Client: How can a small helical binder cover a site that mixes greasy methionines and aromatic rings with charged side chains? The target is bacterial ribosomal RNA large subunit methyltransferase H.

Target sequence: MLKITILAVGKLKKEYYKKAFDEYLKMIAPYASVKIEELAPEPFYDNSDKEKIKEKESLKIIKYLDKFPQTKVIVLDEGGKEFQSKMFSQFLFKNETEHIIFVIGGTLGFGREIFNYKNAIRISLSQMTFPHEMVRVILVEQIYRTIAINKNKSYHY

Starting binder: MSKLEEIREFLRSFVDFSSIFENVARIIRKFAKVLNDGEDPKKDMEEIYKSKAKSLDEEEREFASEIYEVFMKALSS

Computed backbone of the complex, before any changes:
């Protein structure tokens, strides 16, 4: 069974995002084992050095990823390669994929350390700008959509 | 993929995404319809939102507002 890890900085705070997210996890569960790893965000204030905060958060992410050196890593970043629905099908169902880690950064985004991480593929879900917590929900919706297409070819309707 | 086509794709996804709140999903379906059929999709979506958001409860309105702002920003650029 495919294993999916969603590695995210911070928690969902809005109840409607929690509800939507949990519903998609239930829908994915028959087809893939999904693990949610939430890393504590670095605290910051108006006068905080934002680049140092991003660096610290990215290093926490890398510390987690280093435990899985053979695992495919997809970093969700606005500056990444534009997403197409076929790309998720290739990520999830191409030969020998046993485990995939999707990475969602904190509200400030990523430090540059993550962009040079070995085996990481940077993708952008859309050219549109999403509220930070919405990104996590869009991700699981896209994962479910990709699974449904692969299973029955009729989800697009 | 053109930007308008990307917006259409995400509107379809957001109908499903918002389905935990039937009243929000109904609004997002109307957005999708005017994007396909309307002469001025941005204006049409603004009119739909203004007329329908008042009937939503607070949680539904916050959720709908976040979705609405995503698409309004996308249509403005």
């Amino acid at each position: 069974m495919l294993k999916i890890t969603i590695l995210a900085v911070g928690k969902l705070k809005k109840e409607y995002y929690k509800k939507a997210f949990d519903e998609y996890l239930k829908m994915i569960a028959p087809y893939a084992s999904v693990k949610i790893e939430e890393l504590a965000p670095e605290p910051f204030y108006d006068n905080s050095d934002k680049e140092k905060i991003k660096e610290k958060e990215s290093l926490k992410i890398i510390k987690y990823l280093d435990k899985f050196p053979q695992t495919k890593v997809i970093v969700l970043d606005e500056g990444g390669k534009e997403f197409q629905s076929k790309m998720f099908s290739q990520f999830l169902f191409k030969n020998e994929t046993e485990h995939i880690i999707f990475v969602i950064g904190g509200t400030l985004g990523f430090g540059r350390e993550i962009f040079n991480y070995k085996n990481a593929i940077r993708i952008s879900l859309s050219q549109m700008t999403f509220p930070h917590e919405m990104v996590r929900v869009i991700l699981v919706e896209q994962i479910y959509r990709t699974i449904a297409i692969n299973k029955n070819k009729s989800y697009h309707y | 993929m053109s930007k308008l086509e990307e917006i259409r794709e995400f509107l379809r996804s957001f109908v499903d995404f918002s389905s935990i709140f039937e009243n929000v999903a109904r609004i997002i379906r109307k957005f999708a319809k005017v994007l396909n059929d309307g002469e001025d999709p941005k204006k049409d979506m603004e009119e739909i939102y203004k007329s329908k958001a008042k009937s939503l409860d607070e949680e539904e309105r916050e959720f709908a507002s976040e979705i609405y702002e995503v698409f309004m920003k996308a249509l403005s650029s």

Consultant: It has to bury the nonpolar surface while leaving polar groups with partners or access to water. Its first and fourth helices face the site. All structures and binding effects here are computed predictions, not laboratory measurements. Each design is built from, and compared with, the best design so far.

Client: What happens with glutamine in place of Glu62, valine in place of Phe63 and tyrosine in place of Phe71, all in the binder's fourth helix?

Consultant: Predicted affinity decreases sharply, and no reliable binding arrangement emerges. Originally, Glu62 touches target Tyr16, Phe63 lies against target Tyr16 and Tyr17, and Phe71 meets target Met128. This design cannot separate the edits' effects.

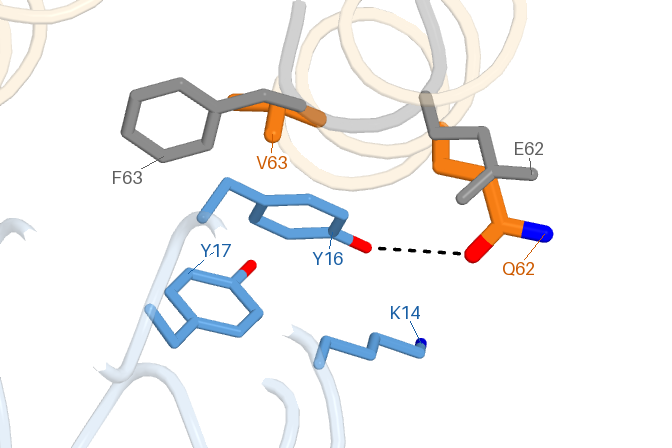
Glutamine at 62 and valine at 63 near target Tyr16 and Tyr17, with old side chains gray, new ones orange and target residues blue. Here and below, any dashes link polar atoms that lie close in one sampled model; the text follows the consensus of the predictions, so the two can differ.

Client: And valine in place of Asp16, in the first helix?

Consultant: Predicted affinity is about the same. Valine removes a negative charge near target Glu141 and rests against target Tyr24, but the backbone hydrogen bond to that tyrosine disappears. These effects may cancel.

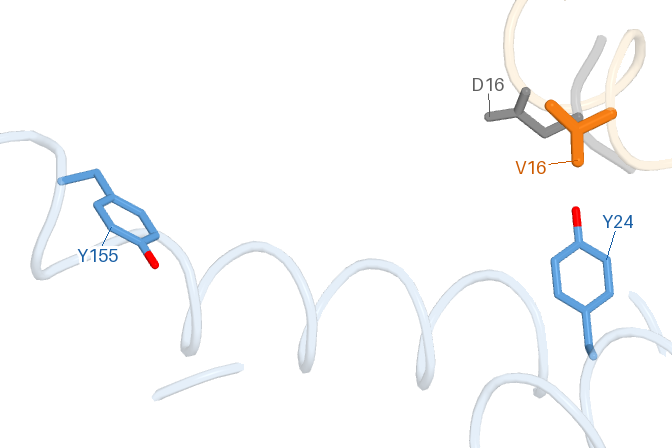
Valine at 16 with target Tyr24 and Tyr155.

Client: What about glycine in place of Ile20, aspartate in place of Glu62 and alanine in place of Val70?

Consultant: Predicted affinity decreases. Glycine gives up the first helix's side-chain contact with target Lys19, Ala20 and Glu23, while alanine only grazes the patch around target Phe130 that valine covers. Lost nonpolar burial may outweigh Asp62's new salt bridge to target Lys14.

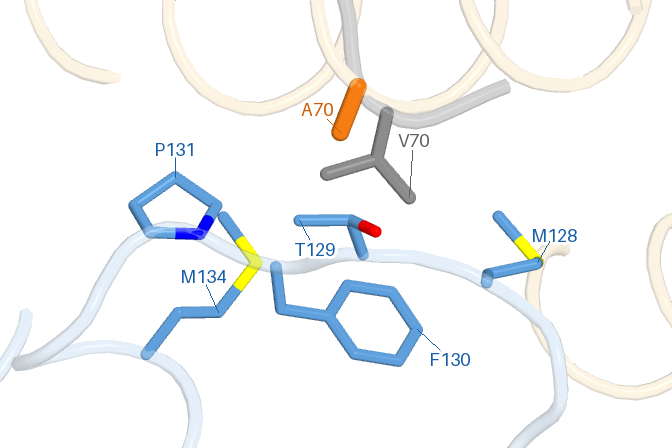
Alanine at 70 with target Phe130, Pro131 and Met134.

Client: Serine in place of Lys73, in the fourth helix?

Consultant: Predicted affinity holds roughly steady. The shorter serine loses lysine's contact with target Thr129, which suggests that contact contributes little.

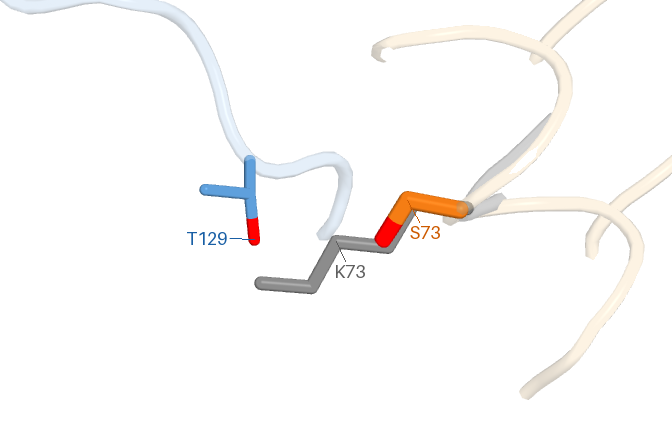
Serine at 73 with target Thr129.

Client: How about leucine in place of Phe14, tryptophan in place of Glu66 and glutamine in place of Lys73?

Consultant: There is a large decrease in predicted affinity, with no dependable placement of the binder. Phe14 normally nestles against target Phe130, Met134 and Ile138, and Glu66 hydrogen-bonds to target Tyr16 and Tyr17. Leucine may underfill the first site, or tryptophan crowd the second.

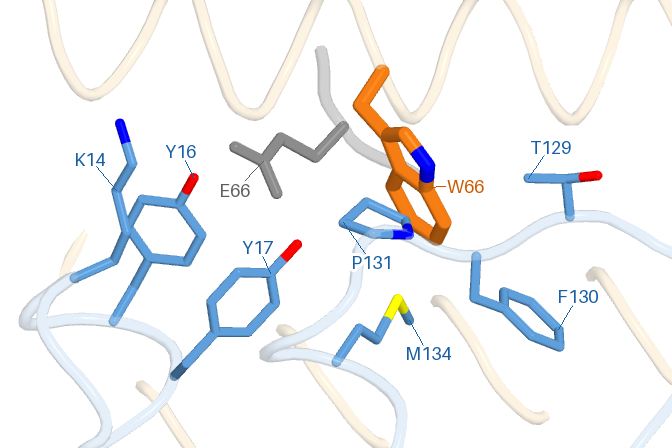
Tryptophan at 66 with target Tyr16, Tyr17 and Pro131.

Client: Lysine in place of Phe63, with glycine in place of Ala74?

Consultant: Predicted affinity decreases steeply, and the binder's position is uncertain. Lysine puts a charge where a ring meets the target's tyrosines. Glycine removes the methyl group touching target Met128 and tends to loosen helices. Either could contribute.

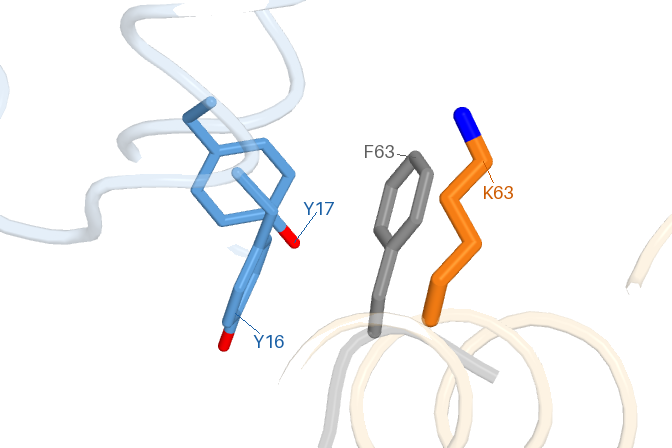
Lysine at 63, overlaid on the earlier design's pose, with target Tyr16 and Tyr17.

Client: What does leucine in place of Glu66 do?

Consultant: It greatly decreases predicted affinity. The binder adopts another orientation, with leucine against target Tyr24 and Tyr144. Leucine cannot accept hydrogen bonds from target Tyr16 and Tyr17, so glutamate's carboxylate probably helps position the fourth helix.

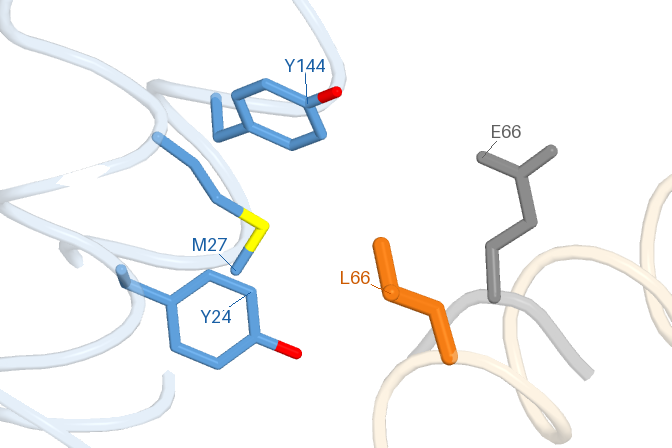
Leucine at 66 with target Tyr24 and Tyr144, the old binder overlaid on the new pose.

Client: Take histidine in place of Glu6, asparagine in place of Ser13 and serine in place of Lys73.

Consultant: Predicted affinity decreases. Histidine touches target Gln127 but loses glutamate's hydrogen bonds to that residue's backbone and to target Ser126. Asn13 makes backbone hydrogen bonds with target Gln142 and Arg145. Since Ser73 alone is neutral, suspicion falls on the two first-helix edits.

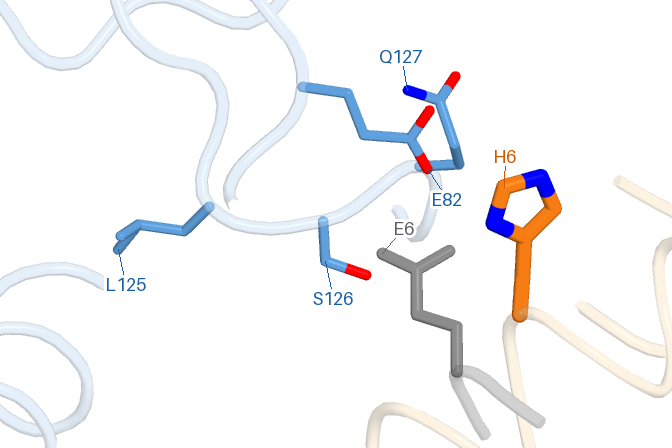
Histidine at 6 with target Ser126 and Gln127.

Client: And glutamine in place of Ala25, in the second helix?

Consultant: Predicted affinity increases, making this the best design so far. Neither residue makes lasting contact with the target. Elsewhere, binder Phe10 gains target Leu125 and loses target Phe130, but the contacts don't explain the improvement.

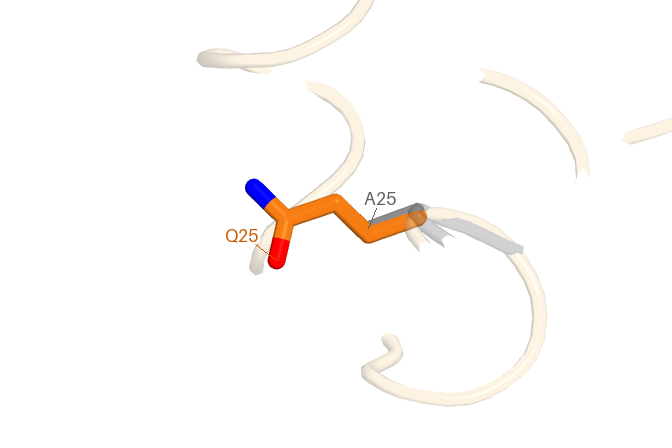
Glutamine at 25, with no target residue close enough to draw.

Client: With Gln25 kept, what about serine in place of Asp16 and methionine in place of Phe17?

Consultant: Predicted affinity increases, and both edits carry forward. Serine removes the charge near target Glu141, hydrogen-bonds to target Tyr24 and Tyr155, and touches target Tyr157, which binder Val15 and Gln25 now also reach. Flexible methionine keeps the ring's contacts with target Met134, Val137 and Ile138. The new polar pairing is a plausible cause, though neither edit is isolated.

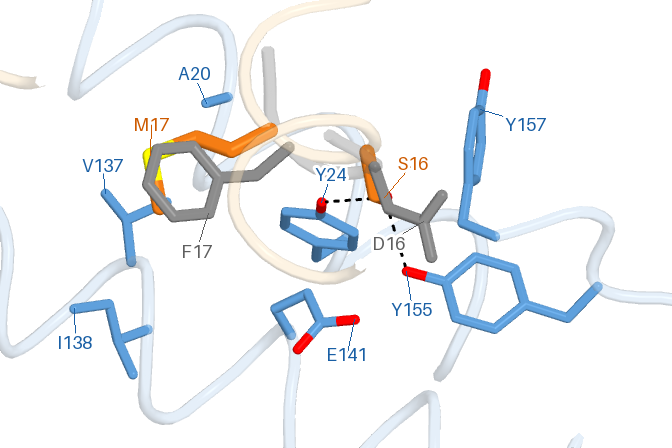
Serine at 16 and methionine at 17 with target Tyr24, Val137, Ile138 and Tyr155.

Client: Tyrosine in place of Glu9, in the first helix?

Consultant: Predicted affinity is essentially unchanged, so Glu9 stays. Glutamate has no persistent partner, whereas tyrosine meets target Phe83 and Ser85 and hydrogen-bonds to target Gln142. However, binder Ser16 and Gln25 lose target Tyr157, perhaps offsetting that gain.

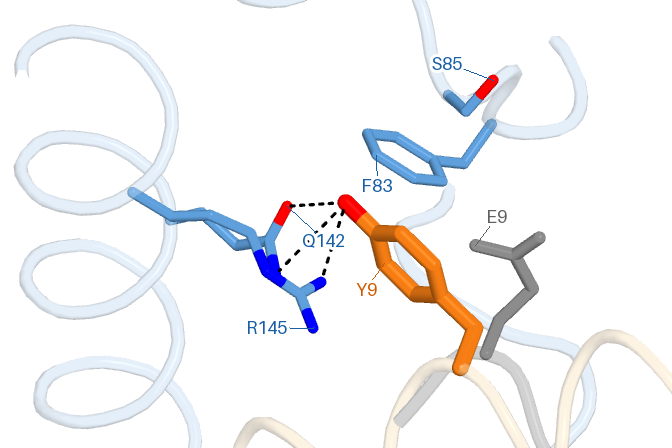
Tyrosine at 9 with target Phe83, Ser85 and Gln142.

Client: What about valine in place of Phe63 by itself?

Consultant: The decrease in predicted affinity is large. Valine still touches target Tyr16 but no longer reaches target Tyr17. A broad ring apparently spans both tyrosines as a short, branched side chain cannot, and valine also suits helices less well.

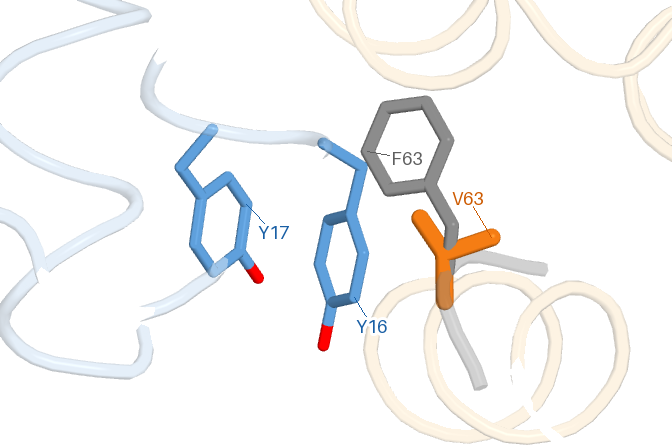
Valine at 63 with target Tyr16 and Tyr17.

Client: Consider aspartate in place of Glu6, tyrosine in place of Glu9 and valine in place of Ser13.

Consultant: Predicted affinity increases, and this becomes the best design so far. Aspartate preserves the hydrogen bonds to target Ser126 and Gln127, and tyrosine engages target Phe83 and Gln142. Valine gives up serine's hydrogen bonds to target Glu141 and Gln142 but still rests against Glu141. Tyr9 alone is neutral, so the gain seems to need at least one companion edit.

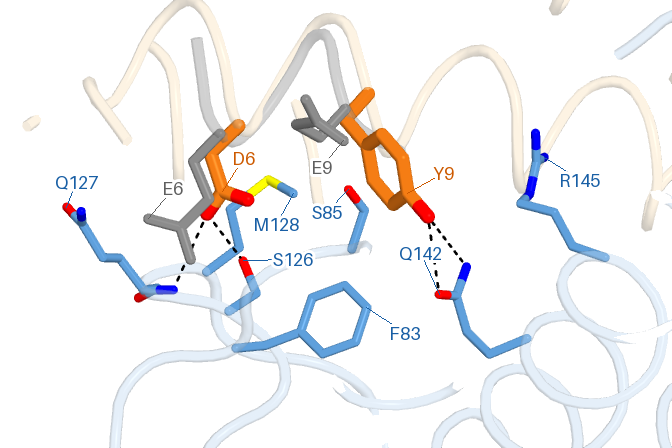
Aspartate at 6 and tyrosine at 9 with target Phe83, Ser126, Gln127 and Gln142.

Client: From there, proline in place of Lys3?

Consultant: Predicted affinity hardly moves. Lysine only brushes target Gln127, and proline has no stable contact, although binder Asp6 loses its bond to that residue's backbone. Proline is probably tolerated because it sits near the helix's start.

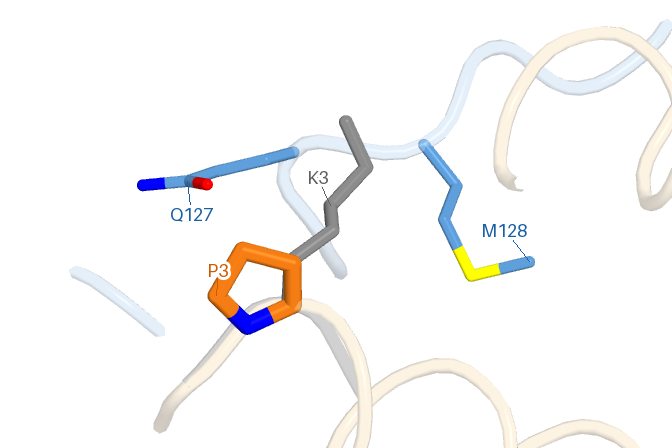
Proline at 3 with target Gln127 and Met128.

Client: Tryptophan in place of Arg12, serine in place of Phe63 and glutamine in place of Val70?

Consultant: Predicted affinity decreases heavily, leaving no trustworthy model of the complex. Arg12 ordinarily hydrogen-bonds to the backbone of target Tyr157. The other edits remove the ring beside the target's tyrosines and put a polar amide where valine meets target Phe130 and Met134. Any of these could contribute.

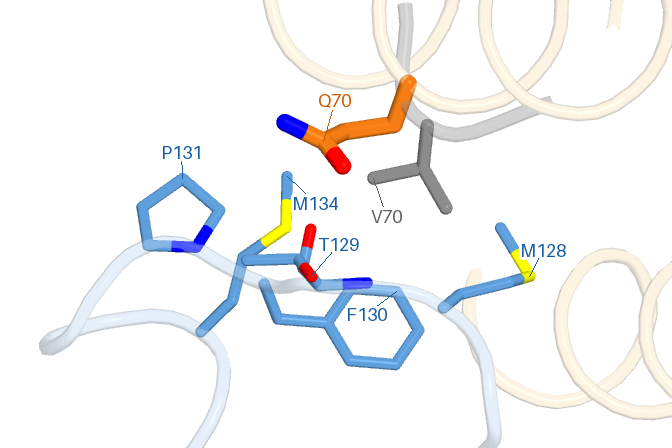
Glutamine at 70 with target Phe130, Pro131 and Met134.

Client: How do leucine in place of Met17, aspartate in place of Glu66 and leucine in place of Ala74 fare?

Consultant: Together they decrease predicted affinity. Leu17 loses target Met134 and the backbone hydrogen bond to target Tyr24. Asp66 hydrogen-bonds to target Tyr16 and Tyr17 but lies less snugly against Tyr17 and loses target Pro131. Leu74 still touches target Met128. Poorer fit at 17 or 66 is a reasonable inference.

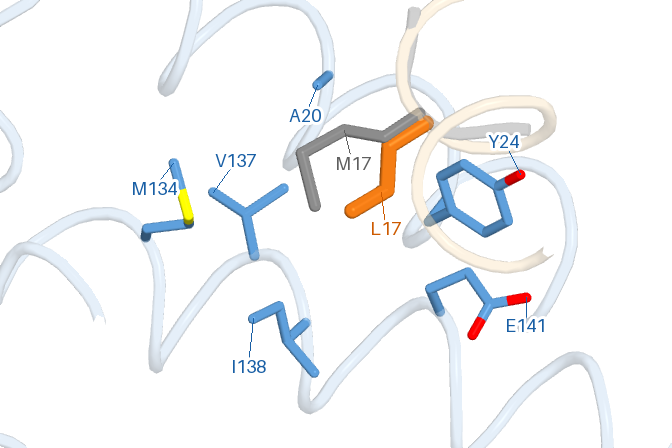
Leucine at 17 with target Tyr24, Met134, Val137 and Ile138.

Client: Methionine in place of Ile20, with glutamine in place of Phe63?

Consultant: Predicted affinity decreases. Methionine fails to keep isoleucine's contacts with target Tyr16, Lys19 and Ala20, and glutamine retains target Tyr16 but loses Tyr17. Both edits appear to reduce coverage of the same target helix.

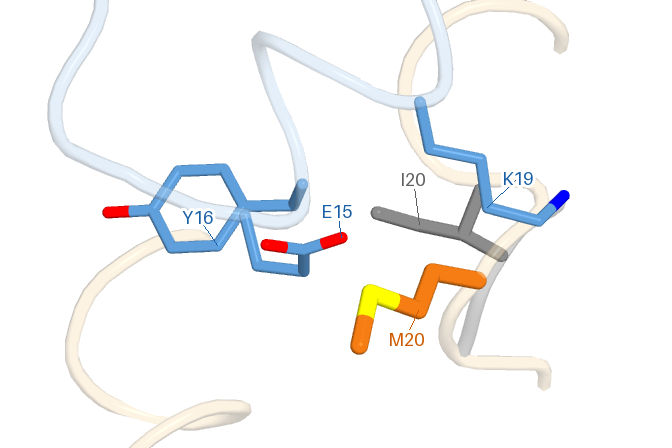
Methionine at 20 with target Tyr16 and Lys19, the old binder overlaid on the new pose.

Client: And glutamine in place of Glu62, valine in place of Phe63 and histidine in place of Phe71?

Consultant: Predicted affinity decreases markedly. Neutral glutamine loses the salt bridge to target Lys14, valine again misses target Tyr17, and histidine still meets target Met128. Val63 alone causes a large loss in an earlier design, so it may suffice here.

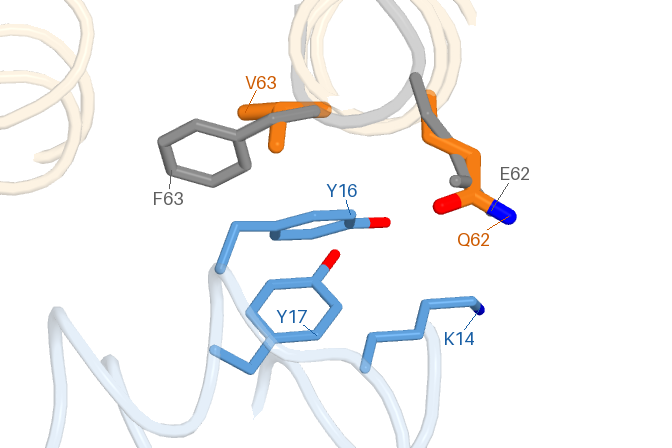
Glutamine at 62 and valine at 63 with target Lys14, Tyr16 and Tyr17.

Client: Which design is best overall?

Consultant: The one combining Asp6, Tyr9, Val13, Ser16, Met17 and Gln25. Its predicted affinity is far above the starting binder's, and its interface is modelled with confidence.

Final binder: MSKLEDIRYFLRVFVSMSSIFENVQRIIRKFAKVLNDGEDPKKDMEEIYKSKAKSLDEEEREFASEIYEVFMKALSS

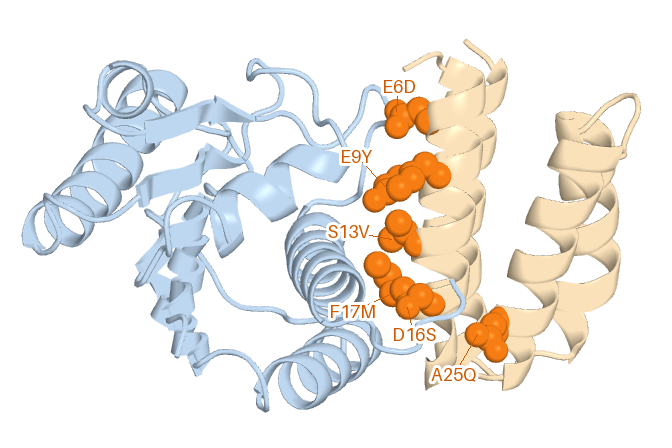
The whole final complex, with the target pale blue, the binder pale orange and side chains that differ from the start as orange spheres.

Client: So what does this target want from a binder?

Consultant: The predictions most clearly favor phenylalanine at binder position 63 and glutamate at 66, both against target Tyr16 and Tyr17. They also favor nonpolar coverage of target Met128, Phe130, Met134 and Ile138, supplied by binder Phe10, Phe14, Met17, Val70 and Phe71, with Ile20 nearby, though that evidence comes from contacts and combined edits.

Around this core, the favored combination has a carboxylate at 6 for target Ser126, tyrosine at 9 together with valine at 13, and a small hydroxyl side chain at 16 for target Tyr24 and Tyr155. Gln25 helps for unclear reasons, and positions 3 and 73 tolerate change. The predictions argue against small or polar replacements at 63, hydrophobic ones at 66, and edits that thin the nonpolar core.